Designing a minibinder for a Bacillota glycosyltransferase

The target is a glycosyltransferase from Bacillota, possibly one domain of it.

Target sequence: MRRVNILGVEISAVNKETAIQYLLENMDKARGRYICACNVHTTVTAHENLDYQAVQNNSFMTLPDGKPLSSVGVRRGYSEMGRVTGPDFMEQVIAATEKSDARHYFYGTTQKNLNALLEYLKANYPQLSIVGCEPSLFRPLTVQEETALCDRINESKADFVWVALGAPRQEKFCAKLSKNTKAVWIAVGGAFNVISGVIPRAPQWMQDHSLEWFYRFMKEPRRLFKRYFVTNSKFIWYLFRDNGVER

Starting binder sequence: DDEDYQALLDALIDRFAEIVYDYIKKELIDHAPEGASSLVEVVFGDELTDEELEELKEEGEEKAKKYSEDDLEFIAEVMKEQLEDLFYAVLREQ

Predicted structure:
């Protein structure tokens, strides 16, 4: 699998279809390894933190979870590289494996949110083999707890471990624990909540205030524009400085 | 109803991102050395001394002179993509 180096991060040159095909065709090589998704923020974080960069670069795949990342890849000649979000990747892998003997294990988030995910999966993918689910403890695990988790995952014979702990913790967690299992671990962040519909909408602003953000933006466009540059400008500067836009 | 509101929201975001994109593209193409200096100020203005900022601004201005119009247009497109993500993030927090 080819990777595009973006600010020191080796991003897999894939789209949704090729990412899923590569994983499913290479499960024997993916077992005991992990998959990350990388967006602009985590790319800048990894650029500035070499330990986190190594976690991203030692993955089985690092998905381009941001249009700017796939756009750089396309510019460098990977014409079919496209954005692959955690929720899309997770649900498409689930759909592709629903009627197979593939076994799925889910770890992270709250028990309430896991229950919502399980309800969604049972309703929409009734043949999916779910062999375990566990909420996060919202603290680092002890070595004994890590060992016990890996033992439970191996006893379940899981093929896929889906992890929702949030970046950068989830990628480091997957890198540490995946090597002790025969499963591929996939760090997906908020995908559990997006897929299940738990992520709250702003229904009142949708109905009564759908244009209020626009009114506020038009009244203070300089403040929002400055926030945009401050929050995400480092990616642009690093790309600009490091000749990352060259073909 | 949710699909109708989402479609309207998507159209509004696309329209305003395009307006901002046209502005950014004009500034980067017509005033690329000054645009690079403005980017340095936005990114590092609160982090660096005035001397350090001027050194980076000079580096940015020299780099901008080496980039083609096509390179600068690509940077503007990346900025537009980030602006769209910002709008969606802000709306989700509302």
């Amino acid at each position: 699998m080819r990777r595009v180096n973006i600010l020191g991060v080796e991003i897999s040159a894939v789209n949704k279809e090729t990412a899923i095909q590569y994983l499913l065709e290479n499960m024997d090589k993916a077992r005991g390894r992990y998959i990350c998704a990388c967006n602009v923020h985590t790319t800048v974080t990894a650029h500035e933190n070499l330990d986190y960069q190594a976690v991203q670069n030692n993955s089985f795949m690092t998905l381009p979870d941001g249009k700017p990342l796939s756009s750089v890849g396309v510019r460098r000649g990977y014409s079919e590289m496209g954005r692959v979000t955690g929720p899309d990747f997770m649900e498409q892998v689930i759909a592709a494996t629903e009627k197979s003997d593939a076994r799925h294990y889910f770890y992270g988030t709250t028990q309430k949110n896991l229950n919502a995910l399980l309800e969604y999966l049972k309703a929409n993918y009734p043949q999916l083999s779910i062999v375990g689910c566990e909420p996060s403890l919202f603290r680092p695990l002890t070595v004994q707890e890590e060992t016990a988790l890996c033992d439970r995952i191996n006893e379940s014979k899981a093929d896929f471990v889906w992890v929702a702990l949030g970046a950068p913790r989830q990628e480091k967690f997957c890198a540490k624990l995946s090597k002790n299992t025969k499963a591929v671990w996939i760090a997906v962040g908020g995908a559990f909540n997006v897929i299940s519909g738990v992520i709250p909408r702003a229904p009142q602003w949708m109905q009564d205030h759908s244009l209020e953000w626009f009114y506020r933006f038009m009244k203070e466009p300089r403040r929002l524009f400055k926030r945009y540059f401050v929050t995400n400008s480092k990616f642009i500067w690093y790309l600009f400085r490091d000749n990352g836009v060259e073909r | 109803d949710d699909e109708d509101y989402q479609a309207l929201l998507d159209a509004l975001i696309d329209r305003f991102a395009e307006i901002v994109y046209d502005y950014i593209k004009k500034e980067l193409i017509d005033h690329a050395p000054e645009g690079a200096s403005s980017l340095v100020e936005v990114v590092f203005g609160d982090e660096l001394t005035d001397e350090e900022l001027e050194e980076l601004k000079e580096e940015g201005e020299e780099k901008a002179k080496k980039y083609s119009e096509d390179d600068l247009e690509f940077i503007a497109e990346v900025m537009k993509e980030q602006l769209e993500d910002l709008f969606y993030a802000v709306l989700r927090e509302q």

All structures and binding outcomes here are computed predictions, not assay results.

Problem. In trial 1, is the D71W, D85R variant predicted to bind more tightly than the starting binder?

Solution. No; predicted binding is weaker. Both replacements remove an acid from the binder's third helix. Neither design docks convincingly, so contacts cannot explain the difference. The starting binder remains the working design.

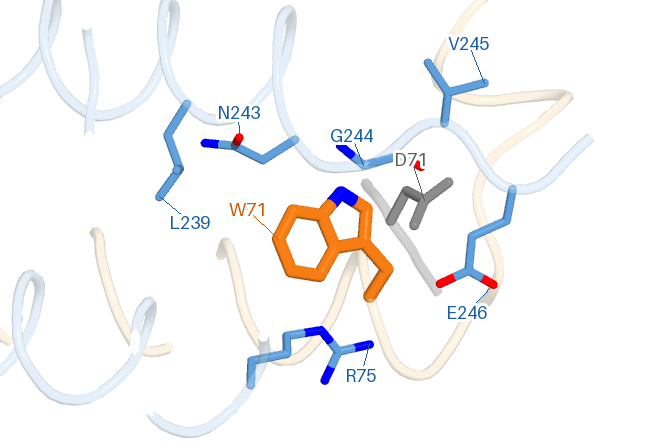
D71W near target Arg75 and Val245, with the old side chain gray, the new one orange and target residues blue. The close-ups each come from a single predicted structure, whose polar contacts are dashed; the discussion ignores those that don't recur across predictions.

Problem. Comment on whether G60A with E93G, in trial 2, favours or disfavours predicted binding.

Solution. The pair strongly favours it, and a well-defined complex appears. Ala60, in the binder's second helix, rests against target Trp237, while Gly93, in its tail, only grazes target Pro200. Alanine may steady the helix and offer the indole a small nonpolar surface, though its effect is not isolated. Both replacements enter the working design.

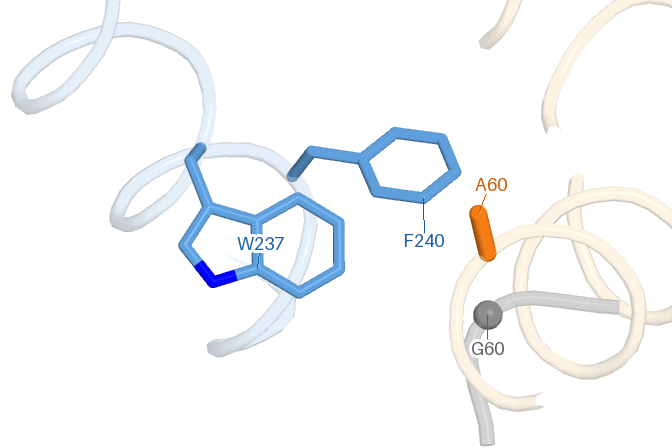
G60A beside target Trp237 and Phe240.

Problem. Tell me if trial 3, V20W with Q94D, compromises predicted binding.

Solution. Yes, it does. Val20, in the binder's first helix, touches target Leu224 and Phe225; tryptophan also reaches Phe217 and Pro221. However, binder Ile19, Tyr23 and Val42 lose contacts with that region, suggesting that the large ring displaces its neighbours. At the binder's end, Asp94 loses glutamine's faint contacts. Neither replacement is kept.

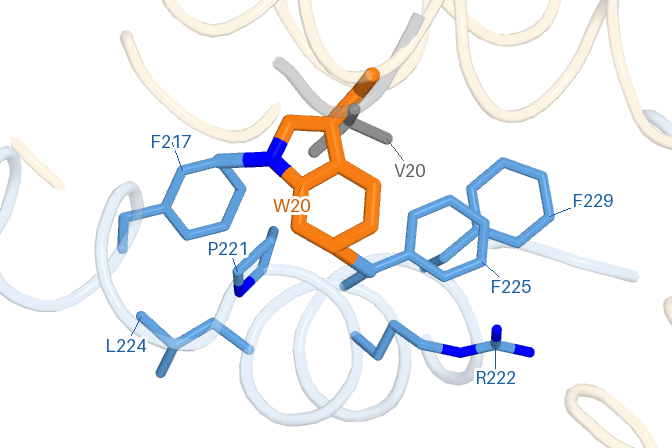
V20W near target Phe217, Pro221, Leu224 and Phe225.

Problem. Characterise the predicted binding outcome of trial 4: L56Q, E59K, K63M and E81D.

Solution. Severely impaired binding, with no reliable docking. In the working design, binder Leu56 and Glu59 lie against target Trp237. Binder Lys63 hydrogen bonds to target Asn243 and the Arg241 backbone, and binder Glu81 to target Ser71. Methionine cannot replace lysine's bonds, and aspartate has a shorter reach than glutamate, but any of the four could be responsible. All are discarded.

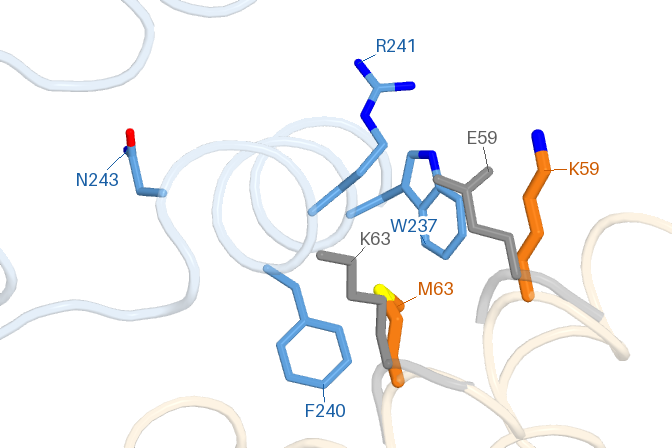
K63M and E59K near target Trp237, Phe240, Arg241 and Asn243.

Problem. In trial 5, is the E47S, V78I, Q82L, L91F variant predicted to bind more tightly than the working design?

Solution. Yes, it is, and the binder shifts position. In its third helix, Ile78 keeps valine's contacts with target Pro68 and Ile236 and adds Phe235 and Leu239. Binder Leu82 gives up glutamine's side-chain hydrogen bond to the target Asn232 backbone but gains target Val40, Pro68 and Phe235. Fuller coverage of this nonpolar patch plausibly helps.

Binder Phe91 meets target Phe217 where leucine met Met206, and the binder's loop residue Ser47 makes no lasting contact. All four replacements are carried forward and share the credit.

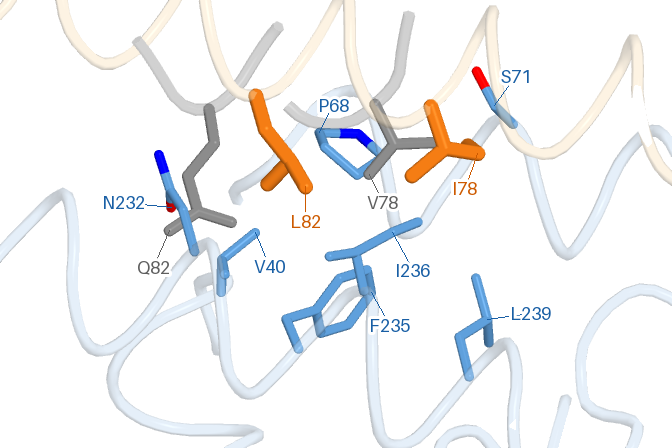
Q82L and V78I near target Val40, Pro68, Phe235, Ile236 and Leu239.

Problem. Comment on whether D71Q with A89F, in trial 6, favours or disfavours predicted binding.

Solution. The pair strongly favours it, although the contacts at these third-helix positions do not show why. Binder Gln71 still touches target Val245 but loses aspartate's salt bridge to target Arg75. Binder Phe89 loses alanine's contact with target Tyr228.

Elsewhere, binder Ala36 gains target Phe240, and binder Leu39 gains target Ser233 and Ile236, so the benefit may come from reseating the first helix. Both replacements join the working design.

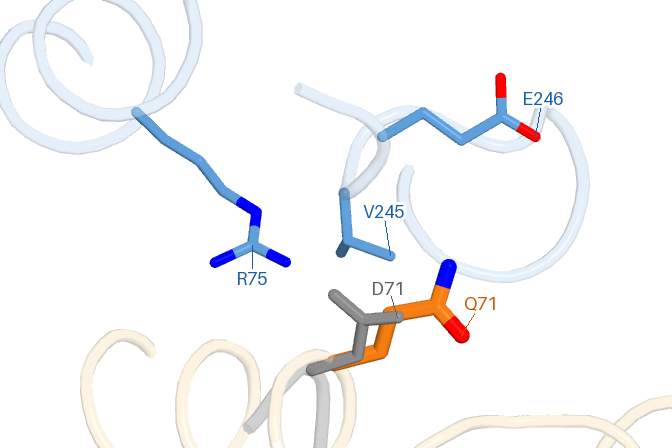
D71Q beside target Arg75, Val245 and Glu246.

Problem. Tell me if trial 7, V43E with Q71W, compromises predicted binding.

Solution. Yes, it does. Val43, in the binder's first helix, touches target Ser233, Lys234 and Trp237; glutamate retains only Ser233, with a hydrogen bond. Binder Trp71 trades target Val245 for Arg75, Leu239, Asn243 and Gly244, and the recent contacts of binder Ala36 and Leu39 disappear. A charge beside the target's indole, or excess bulk at binder position 71, could be the cause. The working design stands.

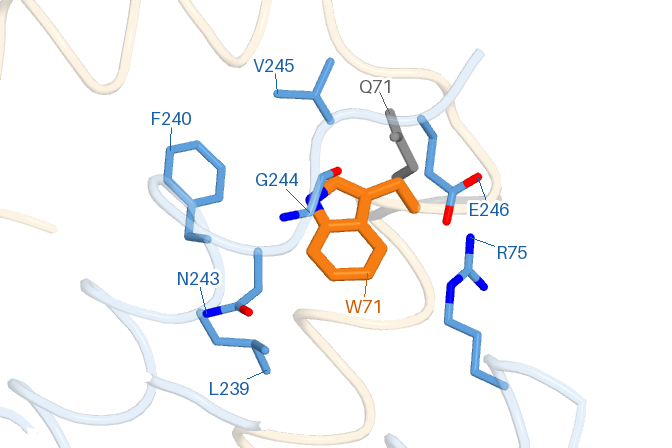
Q71W near target Arg75, Leu239, Asn243 and Val245.

Problem. Characterise the predicted binding outcome of trial 8: Y67R and L82Q.

Solution. Greatly impaired binding. Tyr67, in a binder loop, lies against target Phe240 and Val245 and hydrogen bonds to the Phe240 backbone. Arginine keeps that bond but loses Val245, and it bonds to target Asn243 while binder Lys63 stops doing so, hinting at competition. Binder Gln82 exchanges packing against target Val40 and Pro68 for hydrogen bonds around Asn232. This trial cannot separate the two effects, and neither replacement is kept.

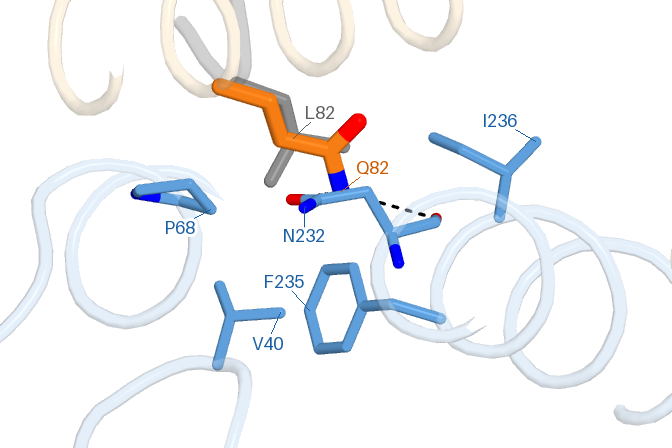
L82Q near target Val40, Pro68, Asn232 and Ile236.

Problem. In trial 9, is the A64M, L86Q variant predicted to bind more tightly than the working design?

Solution. No; predicted binding is much weaker. Met64, in the binder's second helix, touches target Phe240 as alanine does. Gln86, in the third, keeps leucine's contact with target Phe225 and adds Tyr228 and a hydrogen bond to Asn232. These contacts do not explain the loss; crowding by methionine or the cost of burying an amide among aromatic rings might. Both are dropped.

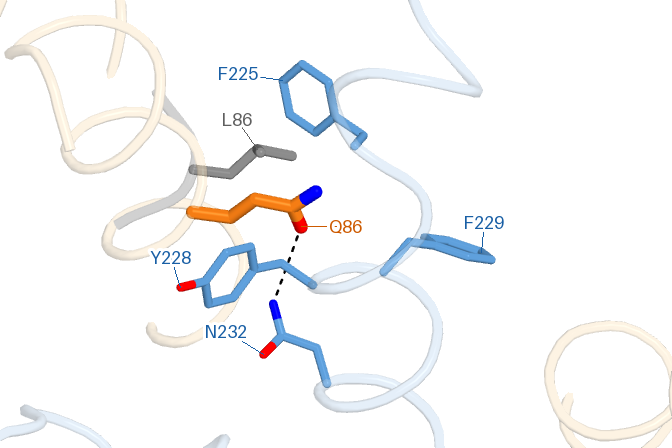
L86Q near target Phe225, Tyr228, Phe229 and Asn232.

Problem. Comment on whether D2T, A64Y, F74M and D85G, in trial 10, favour or disfavour predicted binding.

Solution. They strongly disfavour it, leaving no dependable model of the complex. In the working design, binder Phe74 spans target Ser71, Val72, Arg75 and Val245, and binder Asp85 forms a salt bridge with target Arg83. Binder Ala64 meets target Phe240, while binder Asp2 only brushes target Arg201. Losing the broad ring, putting glycine in a helix and again enlarging position 64 are all possible causes. None is retained.

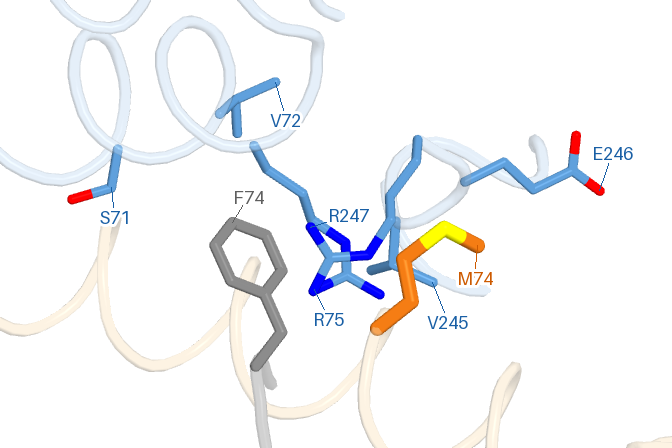
F74M near target Ser71, Val72, Arg75 and Val245, with the variant overlaid on the earlier design's pose.

Problem. Tell me if trial 11, A60F with L82V, compromises predicted binding.

Solution. Yes, severely. Binder Phe60 keeps alanine's contact with target Trp237 and adds Phe240, but binder Ala36 and Leu39 lose contacts on that same target helix. The ring may be wedging the first helix away. The shorter binder Val82 also loses target Val40. The working design is unchanged.

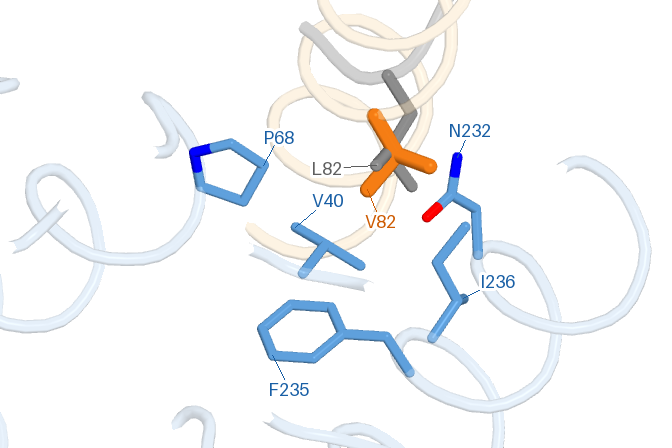
L82V near target Val40, Pro68, Asn232 and Ile236.

Problem. Characterise the predicted binding outcome of trial 12: L82Q and D85E.

Solution. Essentially unchanged binding. Binder Gln82 again loses target Val40 and Pro68 and hydrogen bonds to the Asn232 backbone. Binder Glu85 swaps aspartate's salt bridge with target Arg83 for a hydrogen bond to the target Lys67 backbone. Neither Leu82 nor that bridge appears essential. This points toward Y67R as the main liability in trial 8, unless Glu85 is compensating here. The pair is not adopted.

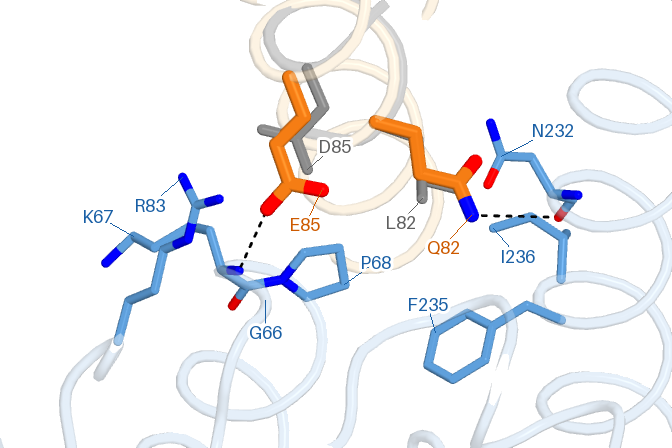
L82Q and D85E near target Lys67, Pro68, Arg83 and Asn232.

Problem. In trial 13, is the M79Y, F91L variant predicted to bind more tightly than the working design?

Solution. No, predicted binding is about the same. In the binder's third helix, Tyr79 touches target Ile236 just as methionine does. Binder Phe91 no longer has a lasting target contact, and leucine makes none either. Both positions seem tolerant, and the working design stays.

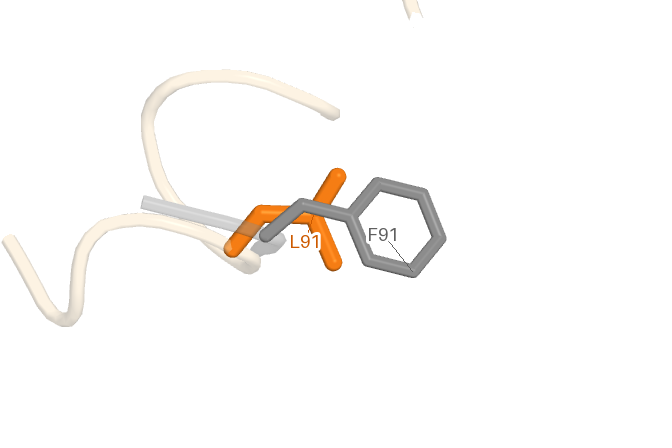
F91L, with no target residue close enough to be drawn.

Problem. Comment on whether Y5E, K63R, Y67S and L86R, in trial 14, favour or disfavour predicted binding.

Solution. They strongly disfavour it, and the docking becomes uncertain. Binder Tyr5 has no lasting target contact to lose, but binder Lys63 and Tyr67 grip the target around Phe240 and Asn243, and binder Leu86 meets target Phe225. Serine lacks tyrosine's ring and reach, arginine may not reproduce lysine's bonding geometry, and a charge probably suits Phe225 poorly. The causes cannot be separated, and all four are discarded.

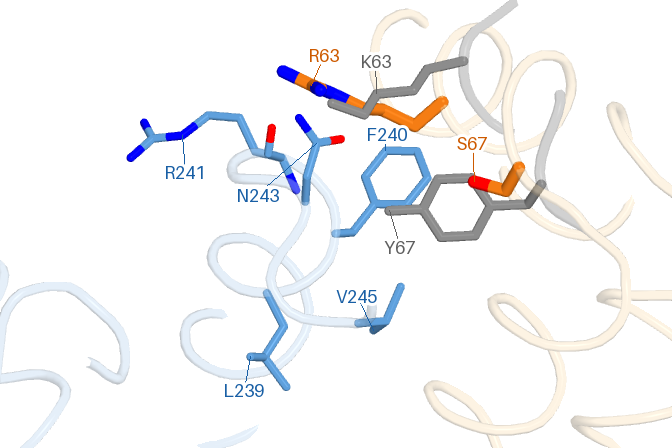
K63R and Y67S near target Phe240, Arg241, Asn243 and Val245, with the variant overlaid on the earlier design's pose.

The best design overall comes from trial 6. It carries E47S, G60A, D71Q, V78I, Q82L, A89F, L91F and E93G, and is predicted to bind far better than the starting binder.

Final binder sequence: DDEDYQALLDALIDRFAEIVYDYIKKELIDHAPEGASSLVEVVFGDSLTDEELEELKEEAEEKAKKYSEDQLEFIAEIMKELLEDLFYFVFRGQ

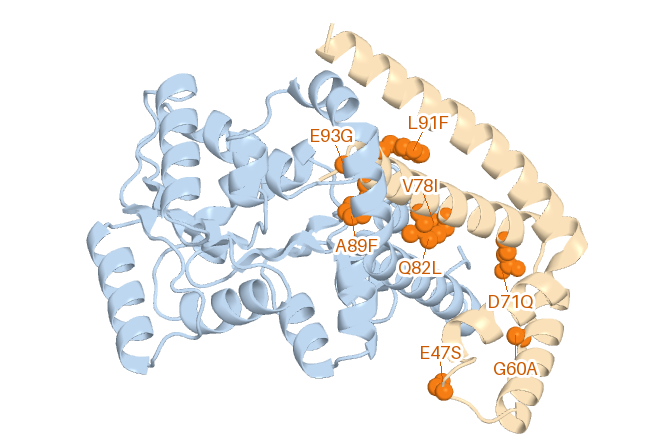
The final complex, with the target pale blue, the binder pale orange and side chains that differ from the start shown as orange spheres.

The predictions favour nonpolar coverage of the target helix bearing Ile236, Trp237 and Phe240. Binder Leu39, Val43, Phe44 and Leu56 supply it, with small alanines at 36, 60 and 64. On the binder's third helix, the favoured residues are aromatic Phe74 against target Val72 and Arg75, aliphatic Ile78 and Leu82 near target Pro68, and Leu86 against target Phe225. Position 82 can also accept glutamine, at least alongside Glu85.

Polar contacts complete the modelled interface. Binder Lys63 and Tyr67 hydrogen bond to the target's Phe240 to Asn243 stretch, binder Glu81 bonds to target Ser71, and binder Asp70, never varied, pairs with target Arg75 and Arg247. Either acid appears acceptable at binder position 85, and glutamine is favoured at 71.

The predictions argue against bulky residues at binder positions 20, 60, 64 and 71, polar ones at 43, 56 and 86, and replacing Lys63 or Tyr67. Because every trial combines replacements, these preferences are inferences, but they repeatedly favour a side chain that fits among its neighbours over one that simply touches more of the target.